Target, an OmpA domain protein from Flavobacteriaceae: MPWGDTDEDGILDNEDACPEDAGPIENKGCPWKDTDGDGVLDKDDNCVEEAGTIPNNGCPEGEVTEEIQNNLNAFARTILFDSGTAMIKPESNTILMEIVQILKTYPSAGFTIEGHTDSTGGEDLNRELSEARANSVKDFLVKNGIDANRLLTVGYGESKPIFSNITNYGRARNRRVEINLID

Starting design, a 93-residue minibinder: QKFFQLNNTNLSKEEVNVPAAFANAADEMHKAGKISLAEKAIKIEQMEQAMSAGYSKKLIEIYRESKTPEELYKAANIELARVMAELKRKRQQ

In silico complex, binder last:
Amino acid sequence: MPWGDTDEDGILDNEDACPEDAGPIENKGCPWKDTDGDGVLDKDDNCVEEAGTIPNNGCPEGEVTEEIQNNLNAFARTILFDSGTAMIKPESNTILMEIVQILKTYPSAGFTIEGHTDSTGGEDLNRELSEARANSVKDFLVKNGIDANRLLTVGYGESKPIFSNITNYGRARNRRVEINLID
Amino acid sequence: QKFFQLNNTNLSKEEVNVPAAFANAADEMHKAGKISLAEKAIKIEQMEQAMSAGYSKKLIEIYRESKTPEELYKAANIELARVMAELKRKRQQ
């Protein structure tokens, strides 16, 4: 081939829009730009000229939207505990870190961590277990950099079902953690 | 009272079974490495939101016609995308 690969990105100079700057073929051999230097590339940045945060698509911190609140609870409901205990299963660490990232994106926001059970067992025991589980989640979040003063915990036991306690699926969905924005 | 509101939900057996089958299908997709845990969590929530909002008829048909968990997961997600867009539009009104 008469054409070189000057920046050694695997794209020949005659096919490379930026022959002296390594870049991917998706960008015609050019590096992706980050105009405001906030760590979000211009192609992914909703506020190209205004520095923001990665979790906020390159824009300054906004308010917690309903969509963010819904994702937060989808993640919280995935947290697993050892049966009858407040010990978080290690498999949940990944989803807990997703929650940490959301909470770091909105550092002015406070949240209530709610524990819930199904109707199996005694009401007092279920309230205590649900509160202990909410506290375990809070402890994880605080350990990973969330200010404790942003987080309240409450155990509701079996008092706030979202599905029927008659079915296995309903009971599994009632056994949950919720994380709800404090107005 | 929360008890009377919850017990007044008139869900058919299939309306209860479809979310459970979808959750199992999502779990199988995750264990197979085809979706992340975060995606699994979001999709299970979307199914429950759709069923709770009364968008059950097409999802029940998909459940009846699907022969594998992967078929159920993929077909239901097409309908769920439509339902989520509709719910978002309604909330903005």

The target site combines helical residues, including A74, F75, R77, Y169 and R173, with a loop carrying P161, I162 and F163. Structures and outcomes alike are computed: a model's score, not an experiment, settles each comparison.

Each design mutates the parent sequence, the best binder so far. Its mutations carry forward only if it ranks above that parent.

## Design 1

Q: What does E45N, in the binder's second helix, do?

A: It is predicted to strengthen binding and is kept. E45 forms salt bridges with target R77 and R173. N45 gives these up, but hydrogen-bonds to R77 and still rests against target A74. A short, neutral side chain may fit here better than a longer, charged one.

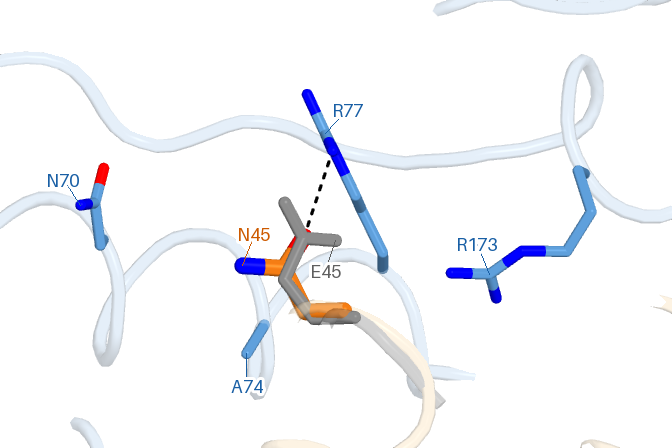
E45N beside target A74, R77 and R173, with the old side chain gray, the new one orange and target residues blue. Each close-up shows one of several predicted models, with close polar atoms joined by dashes; the discussion ignores those that don't recur across predictions.

## Design 2

Q: How do E48Q in helix 2 and R91Y in helix 4 fare together?

A: Predicted affinity decreases sharply. In the parent sequence, E48 forms a salt bridge with target R173, and R91 another with target E66. Both binder charges are removed, but the variant cannot be placed reliably, and this design cannot separate the two effects.

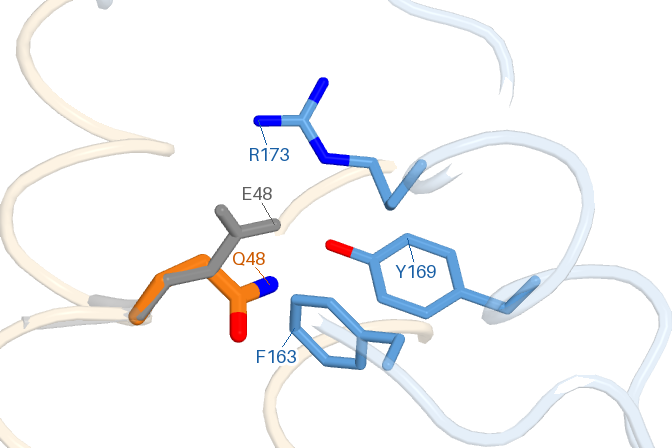
E48Q near target F163, Y169 and R173, with the variant laid onto the earlier design's pose.

## Design 3

Q: What follows from A38R in helix 2?

A: Predicted binding is about the same. Arginine keeps alanine's contacts with target F75 and E98 and adds a salt bridge to E98. The cost of desolvating and ordering a long side chain may offset the new pairing.

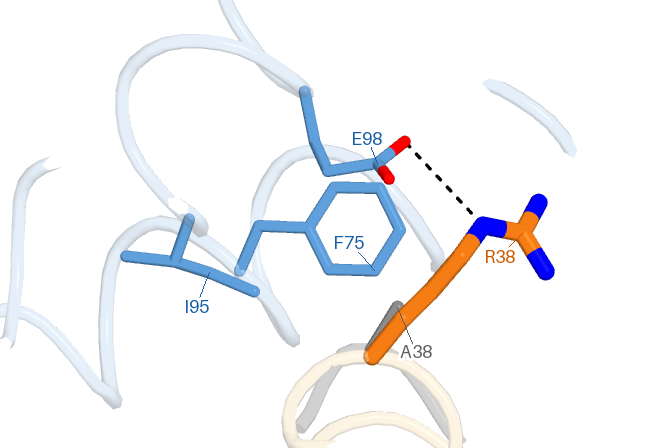
A38R beside target F75, I95 and E98.

## Design 4

Q: What happens when P19I in helix 1 accompanies N45Q in helix 2?

A: The pair is computed to be favorable, and both enter the parent sequence. I19 adds target F163 to proline's contact with target Y169. Q45 retains asparagine's contacts and adds hydrogen bonds to the target backbone at N70 and A74. The binder also shifts, and its N8 gains a backbone hydrogen bond with target I162. Neither mutation can yet take the credit.

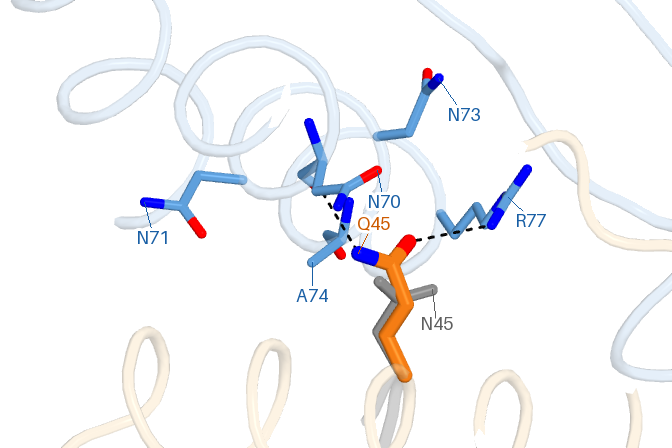
N45Q among target N70, A74 and R77.

## Design 5

Q: What does reverting one mutation, with I19P, do?

A: It is predicted to weaken binding. Proline touches target Y169 but not F163, the binder shifts, and its N8 loses the backbone bond to target I162. This isolates a benefit of isoleucine, plausibly from reaching both aromatic rings.

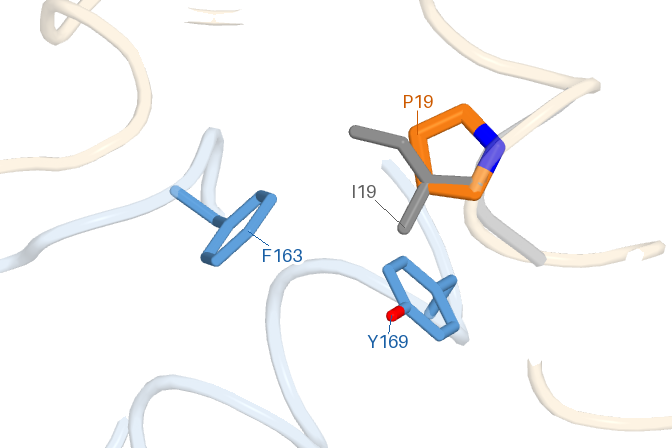
I19P beside target F163 and Y169.

## Design 6

Q: How does L6F, in the binder's N-terminal loop, fare with A23S in helix 1?

A: Predicted affinity holds level. F6 adds target R77 to leucine's contact with target I162, while S23 only grazes target Y169, against which alanine sits. The effects may cancel, or both may be small.

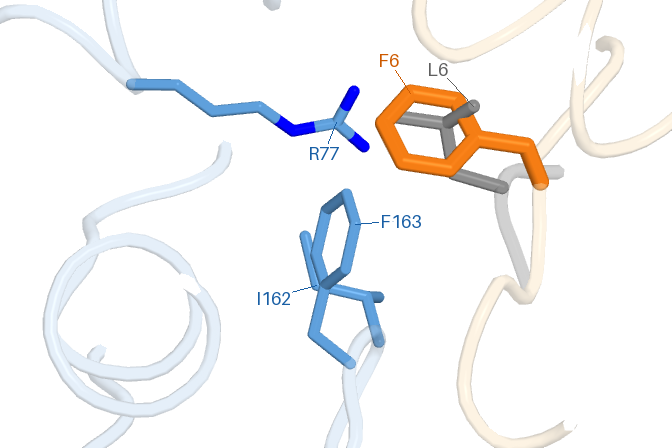
L6F near target R77, I162 and F163.

## Design 7

Q: What does Q45W do in helix 2?

A: It is computed to be roughly neutral. Tryptophan lies against target N70 and A74 but loses glutamine's hydrogen bonds to them and to target R77. Its broad ring may compensate, or those bonds may contribute little.

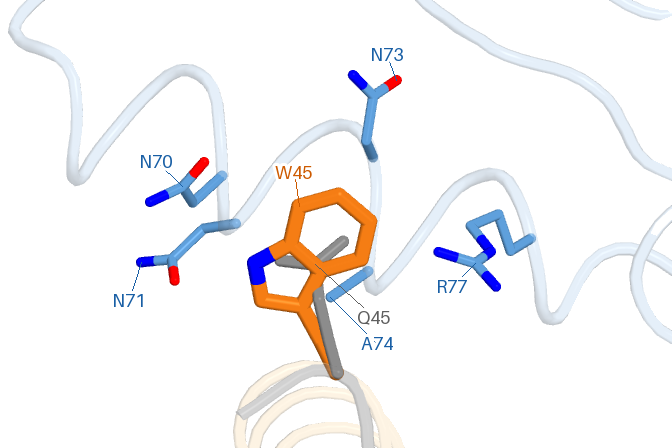
Q45W among target N70, A74 and R77.

## Design 8

Q: How does I19Y in helix 1 compare with the parent sequence?

A: It is inferior by the score. Like proline, tyrosine meets target Y169 but misses F163. Binder A20 also loses touch with Y169, and binder Q45 loses its hydrogen bond to target R77. New loop contacts do not make up the difference, suggesting that shape matters more than bulk at position 19.

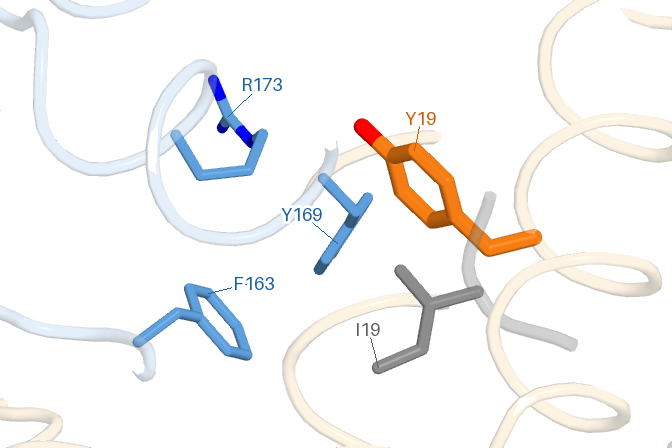
I19Y beside target F163, Y169 and R173.

## Design 9

Q: What does Q45N do now that the binder carries I19?

A: Predicted affinity increases, and N45 rejoins the parent sequence. It gives up the hydrogen bonds to the target backbone but still touches target A74 and bonds to R77, while binder A41 regains contact with target F75. The shorter side chain may let helix 2 settle better. This also points to P19I as the source of design 4's gain.

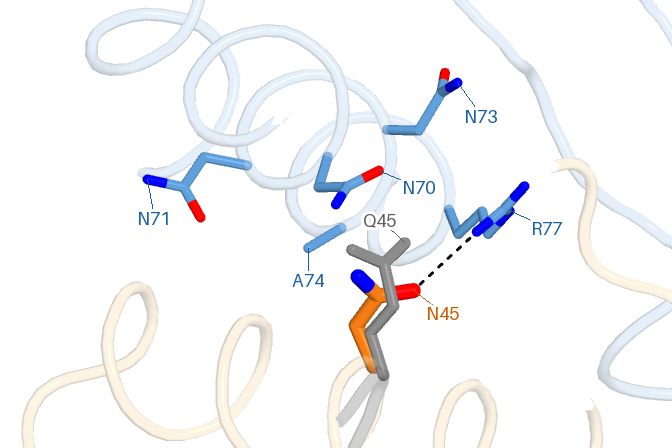
Q45N among target N70, A74 and R77.

## Design 10

Q: What comes of combining I19M in helix 1 with E48P in helix 2?

A: The pair is predicted to impair binding severely. M19 still reaches target F163 and Y169. P48 touches F163 but loses glutamate's hydrogen bond to Y169 and salt bridge with target R173, and it may distort the helix. E48P is the likelier cause, though it is not tested alone.

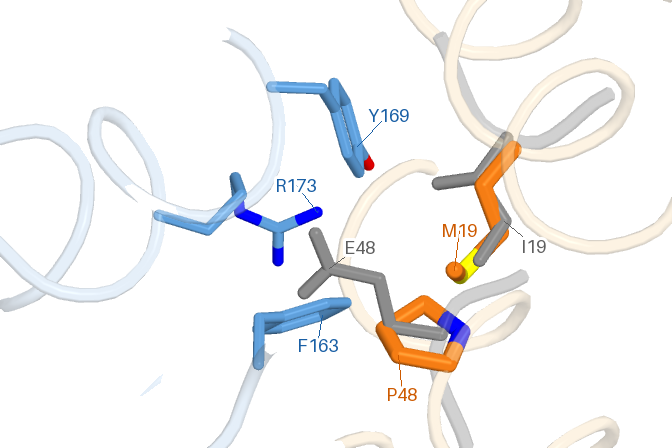
E48P and I19M with target F163, Y169 and R173.

## Design 11

Q: What does E48Q do by itself?

A: It is computed to be strongly unfavorable. Glutamine preserves the contact with target F163 and the hydrogen bond to Y169, but loses the salt bridge with target R173. Some binder loop contacts also rearrange. Since the two side chains are nearly the same shape, the negative charge appears to be what matters.

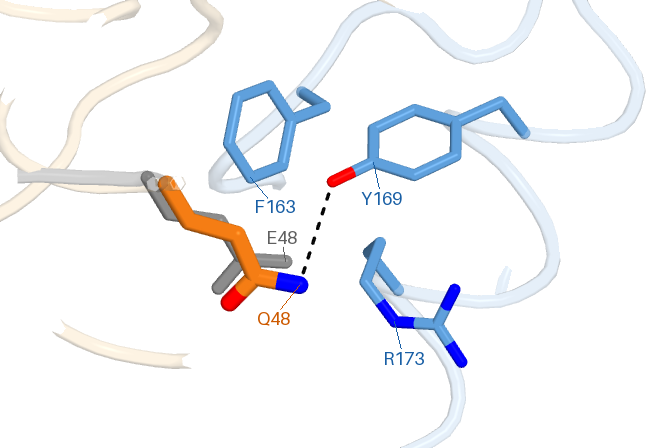
E48Q beside target F163, Y169 and R173.

## Design 12

Q: How does N8M in the N-terminal loop fare?

A: Predicted binding changes little. Methionine adds packing against target I162 and keeps both the backbone bond to it and the contact with target F163. Binder E48 loses its hydrogen bond to target Y169, hinting that this bond matters less than its salt bridge.

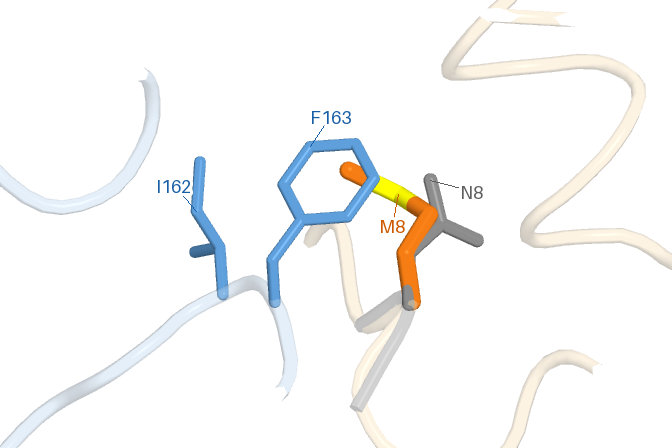
N8M beside target I162 and F163.

## Design 13

Q: What about T9V, one residue along?

A: The score stays about level. Valine resembles threonine in shape and lies against the same target residues, P161, I162 and F163. A backbone hydrogen bond with I162 appears, without evident benefit.

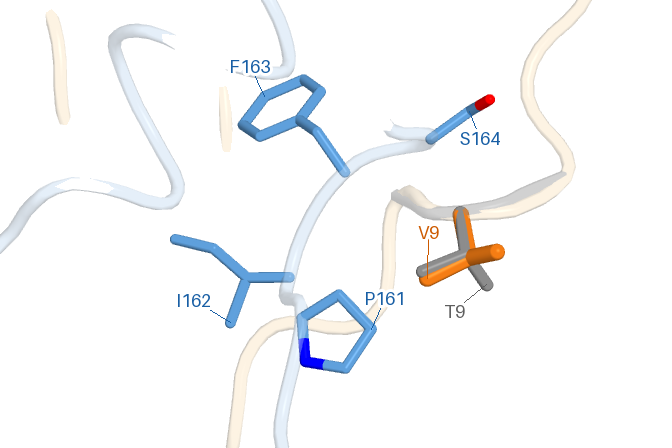
T9V along target P161, I162, F163 and S164.

## Design 14

Q: What is the effect of A38S in helix 2?

A: Predicted affinity is essentially unchanged. Serine stays against target F75 and hydrogen-bonds to target E98. As with arginine, a polar link to E98 brings no clear gain, perhaps because water serves that carboxylate equally well.

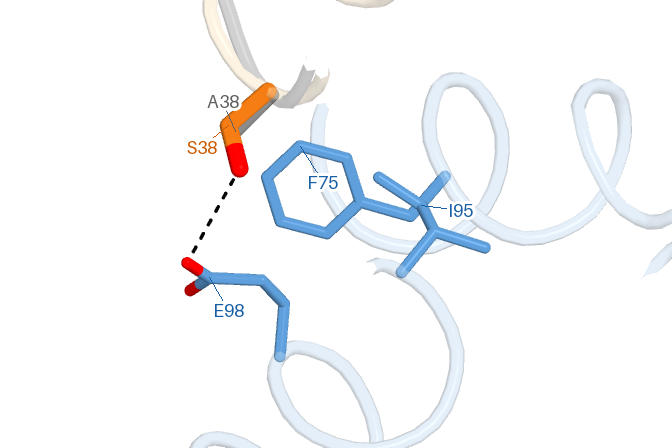
A38S beside target F75, I95 and E98.

## Design 15

Q: What does L11A do in the N-terminal loop?

A: The computed effect is negligible. Leucine only brushes target F163, and alanine makes no lasting target contact, so there seems to be little to lose.

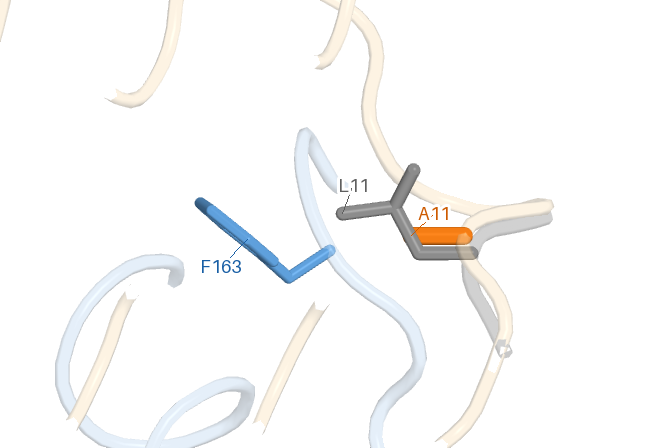
L11A near target F163.

## Design 16

Q: How do N45Y and E48F fare together in helix 2?

A: They are predicted to weaken binding greatly. No reliable bound arrangement emerges, so the new contacts are unknown. The rings replace side chains that bond to target R77 and R173. Because tryptophan is tolerated at 45 and E48Q alone is very costly, the lost charge at 48 is the stronger suspect.

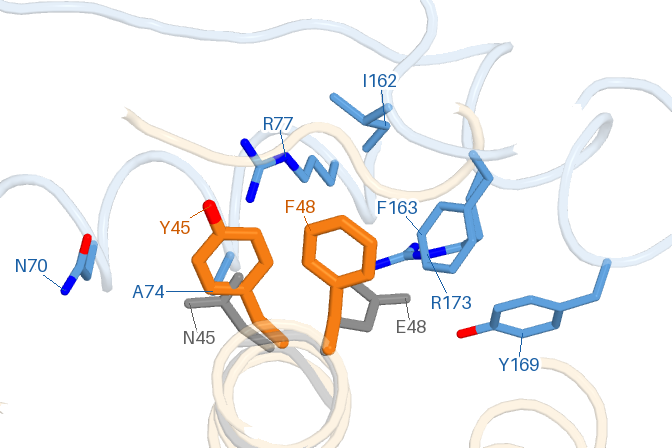
E48F and N45Y near target R77, F163, Y169 and R173, with the variant laid onto the earlier design's pose.

## Design 17

Q: What does F4H do near the binder's N-terminus?

A: It is about even with the parent sequence by the score. Histidine keeps the backbone hydrogen bond to target E66 and adds one through its side chain, while binder R91 loses its packing against E66. One contact may simply replace the other.

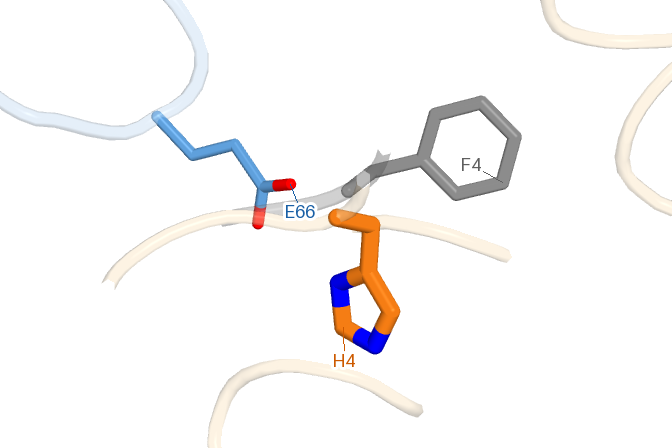
F4H beside target E66.

## The resulting binder

The best overall is design 9, which differs from the start by P19I and E45N and is far superior by the score, with a confidently predicted interface.

Final sequence: QKFFQLNNTNLSKEEVNVIAAFANAADEMHKAGKISLAEKAIKINQMEQAMSAGYSKKLIEIYRESKTPEELYKAANIELARVMAELKRKRQQ

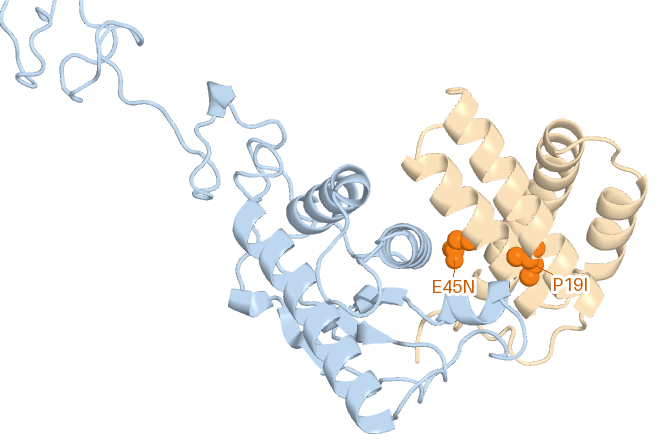
The final complex, with the target pale blue, the binder pale orange and the side chains changed by P19I and E45N as orange spheres.

Against this target, the predictions favor three side chains in particular. Binder position 48 needs glutamate's negative charge opposite target R173. Position 19 does best with a branched hydrophobic residue, isoleucine, spanning target F163 and Y169. Position 45 prefers short, neutral asparagine beside target A74 and R77.

Around these, binder L37, A38, A41 and I42 cover the target surface near F75, and the backbone of binder N8 pairs with target I162. The substitutions tried at binder positions 4, 6, 8, 9, 11, 23 and 38 leave predicted binding about level.

The predictions argue against removing the charge at 48, placing proline or tyrosine at 19, or using longer side chains at 45. They also caution against adding polar bonds for their own sake: the salt bridge at 48 appears crucial, yet one at 38 adds no clear benefit, and position 45 ranks higher without any.